User: What chemical problem does this site on the DUF6504 domain-containing protein from Micrococcales pose for a minibinder?

Target: MRRCEDAIEVRHDGRPLQFIWRGRLYDVRSVVDHWRERRPWWREVPDTRAVTAADLEGEVWRVEAAAGRSGVLGVYDLAVRGTRWQLVALSD

Starting binder: SYNDTMQKYFEQLMKAKNAEEFERVAEKAMRYVEGQGSDDAVWYLGGIFSFIREMFLEKGDPDSRAIAAVAERLAAKQERKLQ

Folding the sequences together gives this model.
Amino acid sequence: MRRCEDAIEVRHDGRPLQFIWRGRLYDVRSVVDHWRERRPWWREVPDTRAVTAADLEGEVWRVEAAAGRSGVLGVYDLAVRGTRWQLVALSD
Amino acid sequence: SYNDTMQKYFEQLMKAKNAEEFERVAEKAMRYVEGQGSDDAVWYLGGIFSFIREMFLEKGDPDSRAIAAVAERLAAKQERKLQ
């Protein structure tokens, strides 16, 4: 999978349902995996800041999604911490 | 590029403070999409309006509800263009 760090908007209800990325609307077709990530590889935490477990913890949702009805299914890793979502990996 | 332009419109729509501002930006997006000559672009913009409606309904304040109502009307407008 390719890595990235793109902020996205995600519609969700207990799990991701849709997201907007690069001007395209993606429909989530299935959830492949869901895990907690204590040390997000896509982030760098400055060494002068106090770091707590909450500062390091995030969730990652691996989903299959397509842009529109005729779009090709791809695999996307959607990371969330609090209310902020990012696309952090994809294979399309 | 087309995708970069659509992303910028999406971001502007999400930042709209009231229904008047939302509709001004949405009309620009609709004109841009019409210029593409693509039914897929019309379909996607309608989907974007429906997505935005749901996001603003969650906020619950009067301005957000007014924006959601405009987004619903404009999503229906895009759907009619495909019929």

Reply: The binder has to cover nonpolar surface while accommodating charges and exposed backbone. The target's strands place Ile20 and Leu25 among Glu9, Arg11 and Arg24, while its loops present Arg22, Gly23, Gly68 and Arg69. The binder meets them with its first and third helices. All structures and binding effects here come from computation, not measurement.

User: After Lys15 to Ala, does the binder hold the target more or less avidly?

Reply: More avidly, by prediction, so this mutant becomes the current lead. Position 15, in the binder's first helix, makes no lasting target contact with either side chain, so the contacts do not explain the gain.

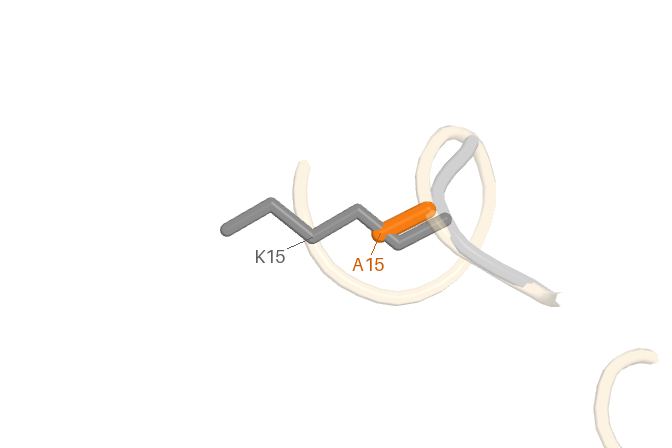
Binder Lys15 to Ala, with the old side chain gray and the new one orange; target residues, blue in close-ups, are too distant to appear. These views use one predicted model apiece and draw its polar contacts as dashes; the text goes by what most predictions agree on, which may be fewer bonds.

User: Does Phe51 to Ile reduce the binder's affinity?

Reply: Yes, predicted affinity falls sharply. From the binder's third helix, Phe51 lies across the target's strands, touching Glu9, Val10, Arg11, Gln18, Phe19, Ile20 and Leu25. With isoleucine, no reliable bound arrangement emerges. A smaller, branched side chain probably cannot cover the same surface.

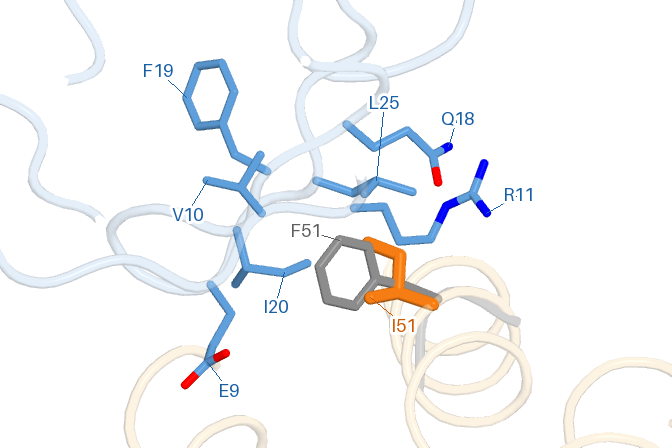
Binder Phe51 to Ile, overlaid on the earlier pose, with target Glu9 to Arg11, Gln18 to Ile20, and Leu25.

User: Tell me whether Met55 to His affects binding.

Reply: It seems to: modelled binding weakens greatly. Met55, a helical turn beyond binder Phe51, rests against target Arg11, whereas the histidine mutant cannot be placed with confidence. Flexible methionine may fit along arginine's hydrocarbon stem better than a rigid, polar ring does.

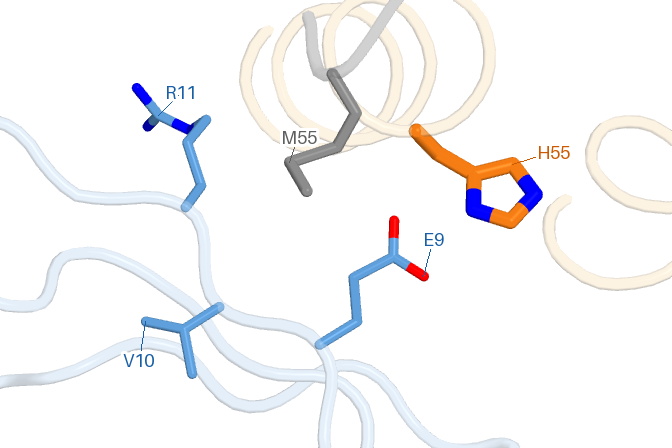
Binder Met55 to His, with target Glu9, Val10 and Arg11.

User: Would the Phe51 to Met mutant be preferred over the current lead?

Reply: No, the lead is predicted to bind far better. Phenylalanine's broad contact with the strands gives way to an uncertain pose. Methionine is hydrophobic and adaptable, which suggests that those qualities alone are insufficient here.

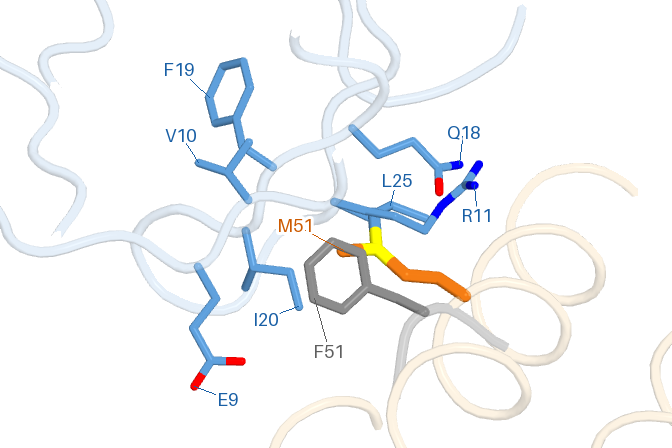
Binder Phe51 to Met, with target Glu9 to Arg11, Gln18 to Ile20, and Leu25.

User: With Phe51 to Val, is binding more or less avid?

Reply: Much less avid, the prediction says, and no dependable complex emerges. Valine is probably too short to span the target surface that the ring covers between Arg11 and Leu25.

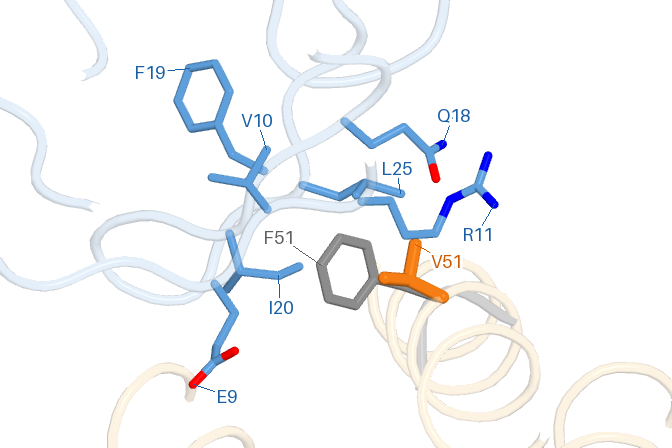
Binder Phe51 to Val, overlaid on the earlier pose, with target residues including Arg11, Ile20 and Leu25.

User: Does Phe51 to Leu lower affinity?

Reply: Yes, computed affinity drops steeply, again without a trustworthy pose. Leucine branches farther from the backbone than isoleucine or valine and suits helices well, so poor helix formation is unlikely to be the shared cause. All these replacements lack a broad aromatic face, which the target's strands appear to need. Phe51 stays.

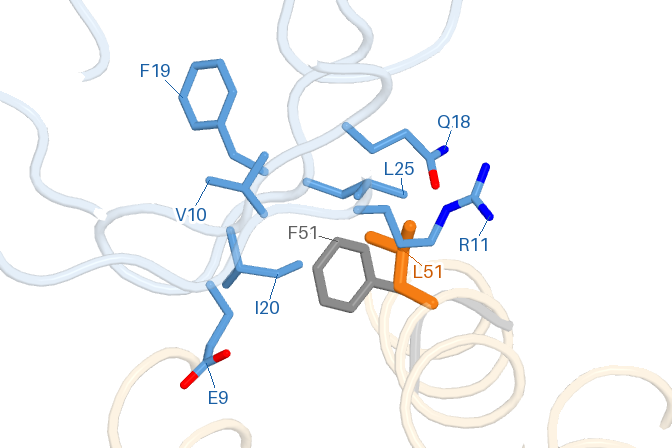
Binder Phe51 to Leu, overlaid on the earlier pose, with target residues including Arg11, Ile20 and Leu25.

User: Does Asn3 to Trp affect how the binder binds?

Reply: It appears to: predicted binding is far weaker. Near the start of the binder's first helix, Asn3 touches target Arg24. Tryptophan keeps that contact and adds target Gly23, so the contacts alone do not explain the loss. Its bulk may be awkward at this polar edge.

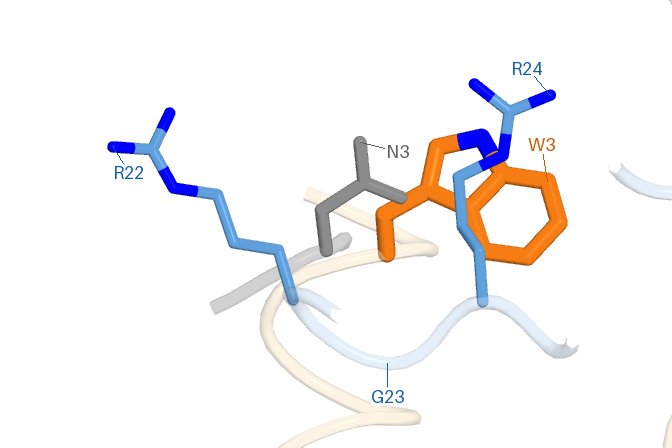
Binder Asn3 to Trp, with target Arg22, Gly23 and Arg24.

User: Would Trp43 to Phe be preferred for engaging the target?

Reply: Yes, it is expected to bind better, and it joins Ala15 in the current lead. In the binder's third helix, tryptophan lies against target Gly68 and Arg69, while phenylalanine touches only Arg69. Neighboring binder Tyr44 also loses its hydrogen bonds to target Arg24 and the Ala67 backbone, along with its packing against Ala67. The smaller ring may sit more comfortably beside this loop, though the lost contacts do not themselves explain a gain.

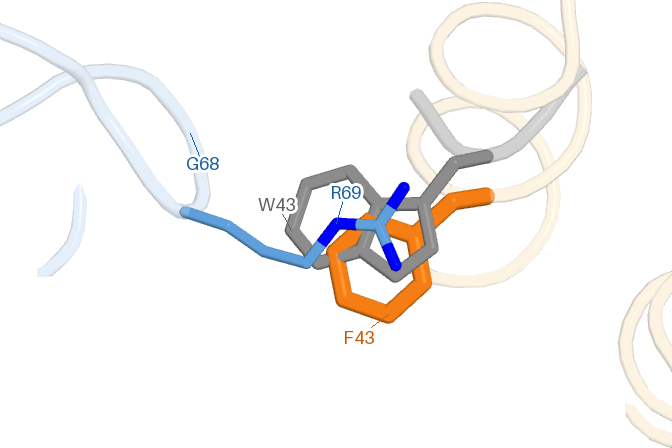
Binder Trp43 to Phe, with target Gly68 and Arg69.

User: After Gln7 to Phe, does the binder bind more or less tightly?

Reply: Far less tightly, according to the prediction. Gln7, in the binder's first helix, rests on target Arg22 and hydrogen bonds to the backbone of Arg22 and Gly23. Phenylalanine's side chain cannot make those bonds, which plausibly explains why the mutant has no well-defined placement.

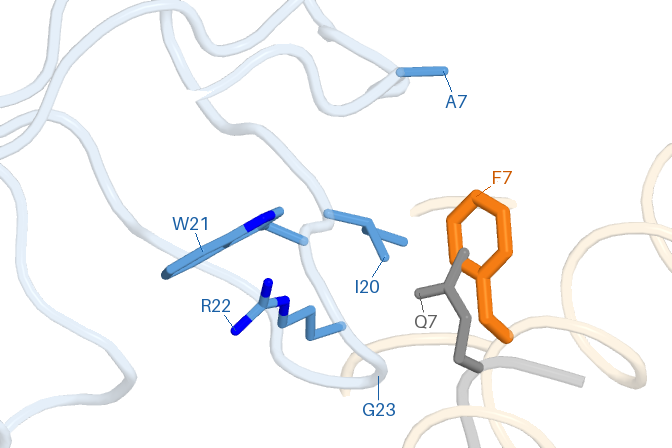
Binder Gln7 to Phe, with target Ala7, Ile20, Trp21, Arg22 and Gly23.

User: Does Tyr44 to Leu reduce affinity?

Reply: Yes, modelled affinity is much lower. In the current lead, this third-helix tyrosine touches target Gly68. The mutant adopts a different pose, with leucine against target Glu57. Position 44 may therefore help set where the binder sits.

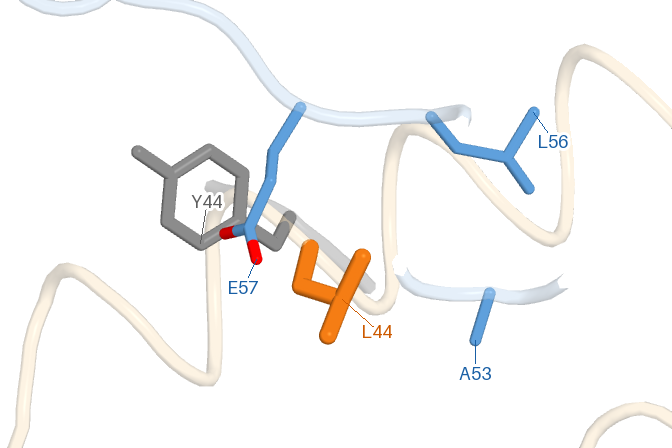
Binder Tyr44 to Leu, with the earlier binder overlaid on the mutant's pose beside target Ala53, Leu56 and Glu57.

User: Tell me whether Ile48 to Leu changes binding.

Reply: It seems to: predicted binding weakens, so Ile48 stays. This third-helix isoleucine only grazes target Ile20, Gly23 and Leu25, while leucine settles against Ile20. Binder Gln7 gains packing with target Gly23, and binder Tyr44 with target Leu25, but binder Met6 loses its contact with Gly23. The altered branching may nudge the helices into a poorer overall fit.

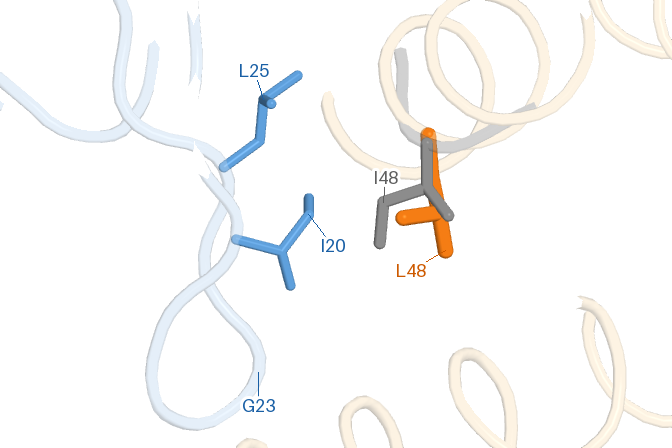
Binder Ile48 to Leu, with target Ile20, Gly23 and Leu25.

User: Would the Glu58 to Ser mutant be preferred over the current lead?

Reply: No, neither is predicted to bind appreciably better, and the lead stands. Glu58, in the binder's third helix, merely brushes target His12, and serine makes no persistent contact. Binder Ile48 gains packing against target Ile20 without evident benefit.

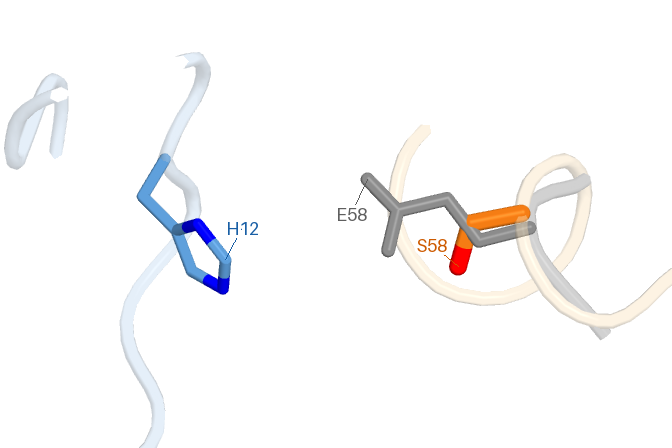
Binder Glu58 to Ser, with target His12.

User: After Tyr44 to Asn, is the target bound more or less avidly?

Reply: More avidly, as computed, and Asn44 joins Ala15 and Phe43 in the current lead. Where tyrosine leans on target Gly68, asparagine hydrogen bonds to the backbone of target Gly23 and Leu25. Its short amide seems well placed for those exposed groups. Nearby, the salt bridge to target Arg69 passes from binder Asp40 to Asp39, binder Phe43 gains contact with target Gly68, and binder Asn3 leaves target Arg24. These adjustments may also contribute.

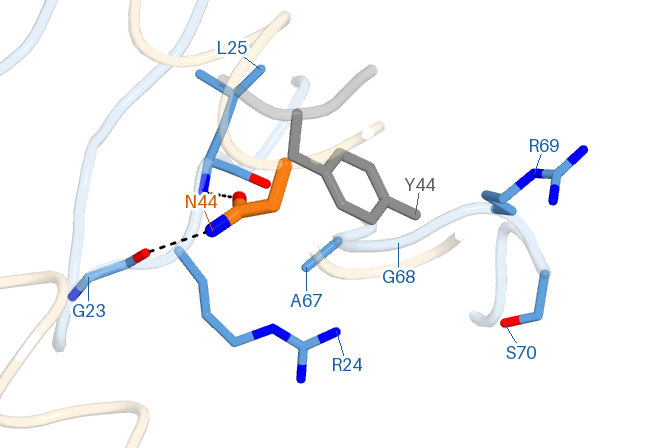
Binder Tyr44 to Asn, with target Gly23 to Leu25 and Ala67 to Ser70.

User: Does Asn44 to Val cost the binder affinity?

Reply: Yes, the predicted loss is large, so Asn44 stays. Valine only skims target Gly23, and the backbone hydrogen bonds disappear, as does the salt bridge from binder Asp39 to target Arg69. Since valine is similar in size, asparagine's advantage probably lies in hydrogen bonding more than compactness.

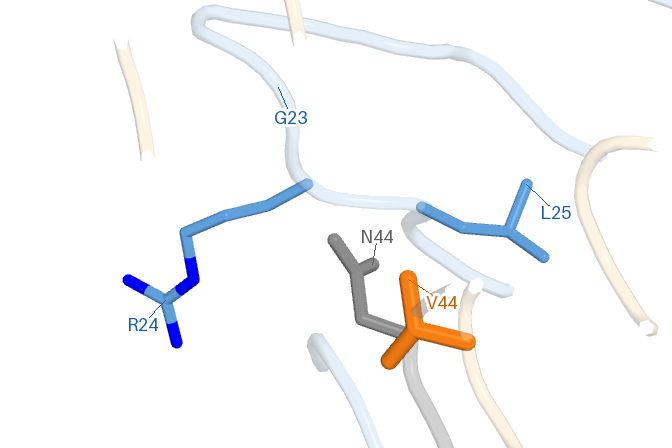
Binder Asn44 to Val, with target Gly23, Arg24 and Leu25.

User: Tell me whether Asp39 to Leu affects binding.

Reply: It doesn't appear to: computed binding is about the same, and the lead keeps Asp39. This third-helix position trades its salt bridge with target Arg69 for packing against the same residue. Arginine offers both a charged tip and a hydrocarbon stem, so one interaction may compensate for the other.

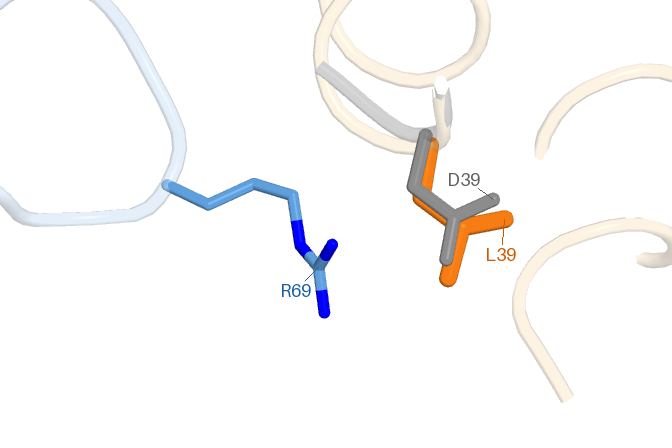
Binder Asp39 to Leu, with target Arg69.

User: Would Ile48 to Val be favored over the current lead?

Reply: No, their expected binding is similar, so Ile48 remains. Both side chains lightly touch target Ile20 and Gly23, and a new salt bridge from binder Glu54 to target Arg11 brings no clear advantage. Valine shares isoleucine's branching next to the backbone, perhaps why it is tolerated better than leucine.

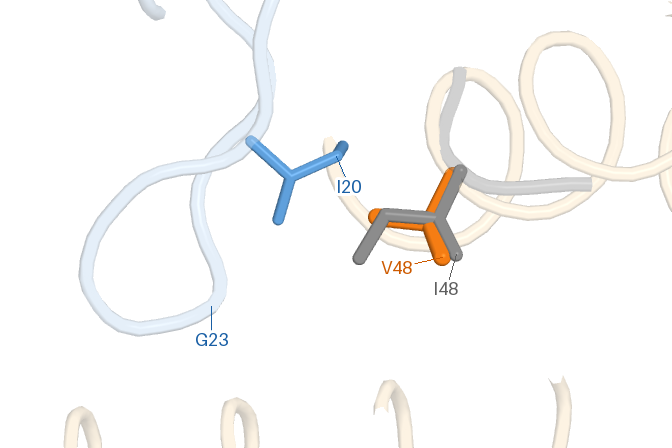
Binder Ile48 to Val, with target Ile20 and Gly23.

User: Which design comes out best overall?

Reply: The one combining Lys15 to Ala, Trp43 to Phe and Tyr44 to Asn. It is predicted to bind far better than the start, with a confidently modelled interface.

Final binder: SYNDTMQKYFEQLMAAKNAEEFERVAEKAMRYVEGQGSDDAVFNLGGIFSFIREMFLEKGDPDSRAIAAVAERLAAKQERKLQ

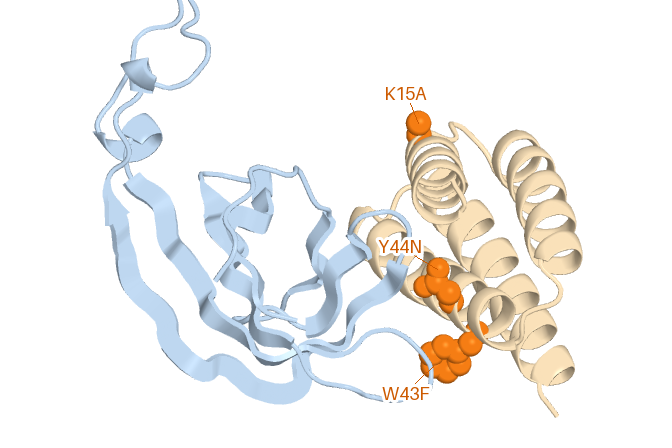
The whole final complex, with the target pale blue, the binder pale orange and side chains that differ from the start as orange spheres.

User: What does this target want from a binder?

Reply: The predictions favor an aromatic anchor supported by backbone hydrogen bonds. Binder Phe51 covers the target's strands, with flexible Met55 against target Arg11. Binder Phe10 and Met14 add packing around target Glu9, though no mutant tests them. Amides suit binder positions 7 and 44: glutamine reaches the backbone of target Arg22 and Gly23, and asparagine that of Gly23 and Leu25.

Elsewhere on the binder, the predictions prefer phenylalanine to tryptophan at 43, alanine to lysine at 15, and isoleucine or valine to leucine at 48. The charge at 39 or at 58 looks dispensable. They argue against aliphatic replacements at 51, histidine at 55, tryptophan at 3, and nonpolar side chains in place of the amides at 7 and 44.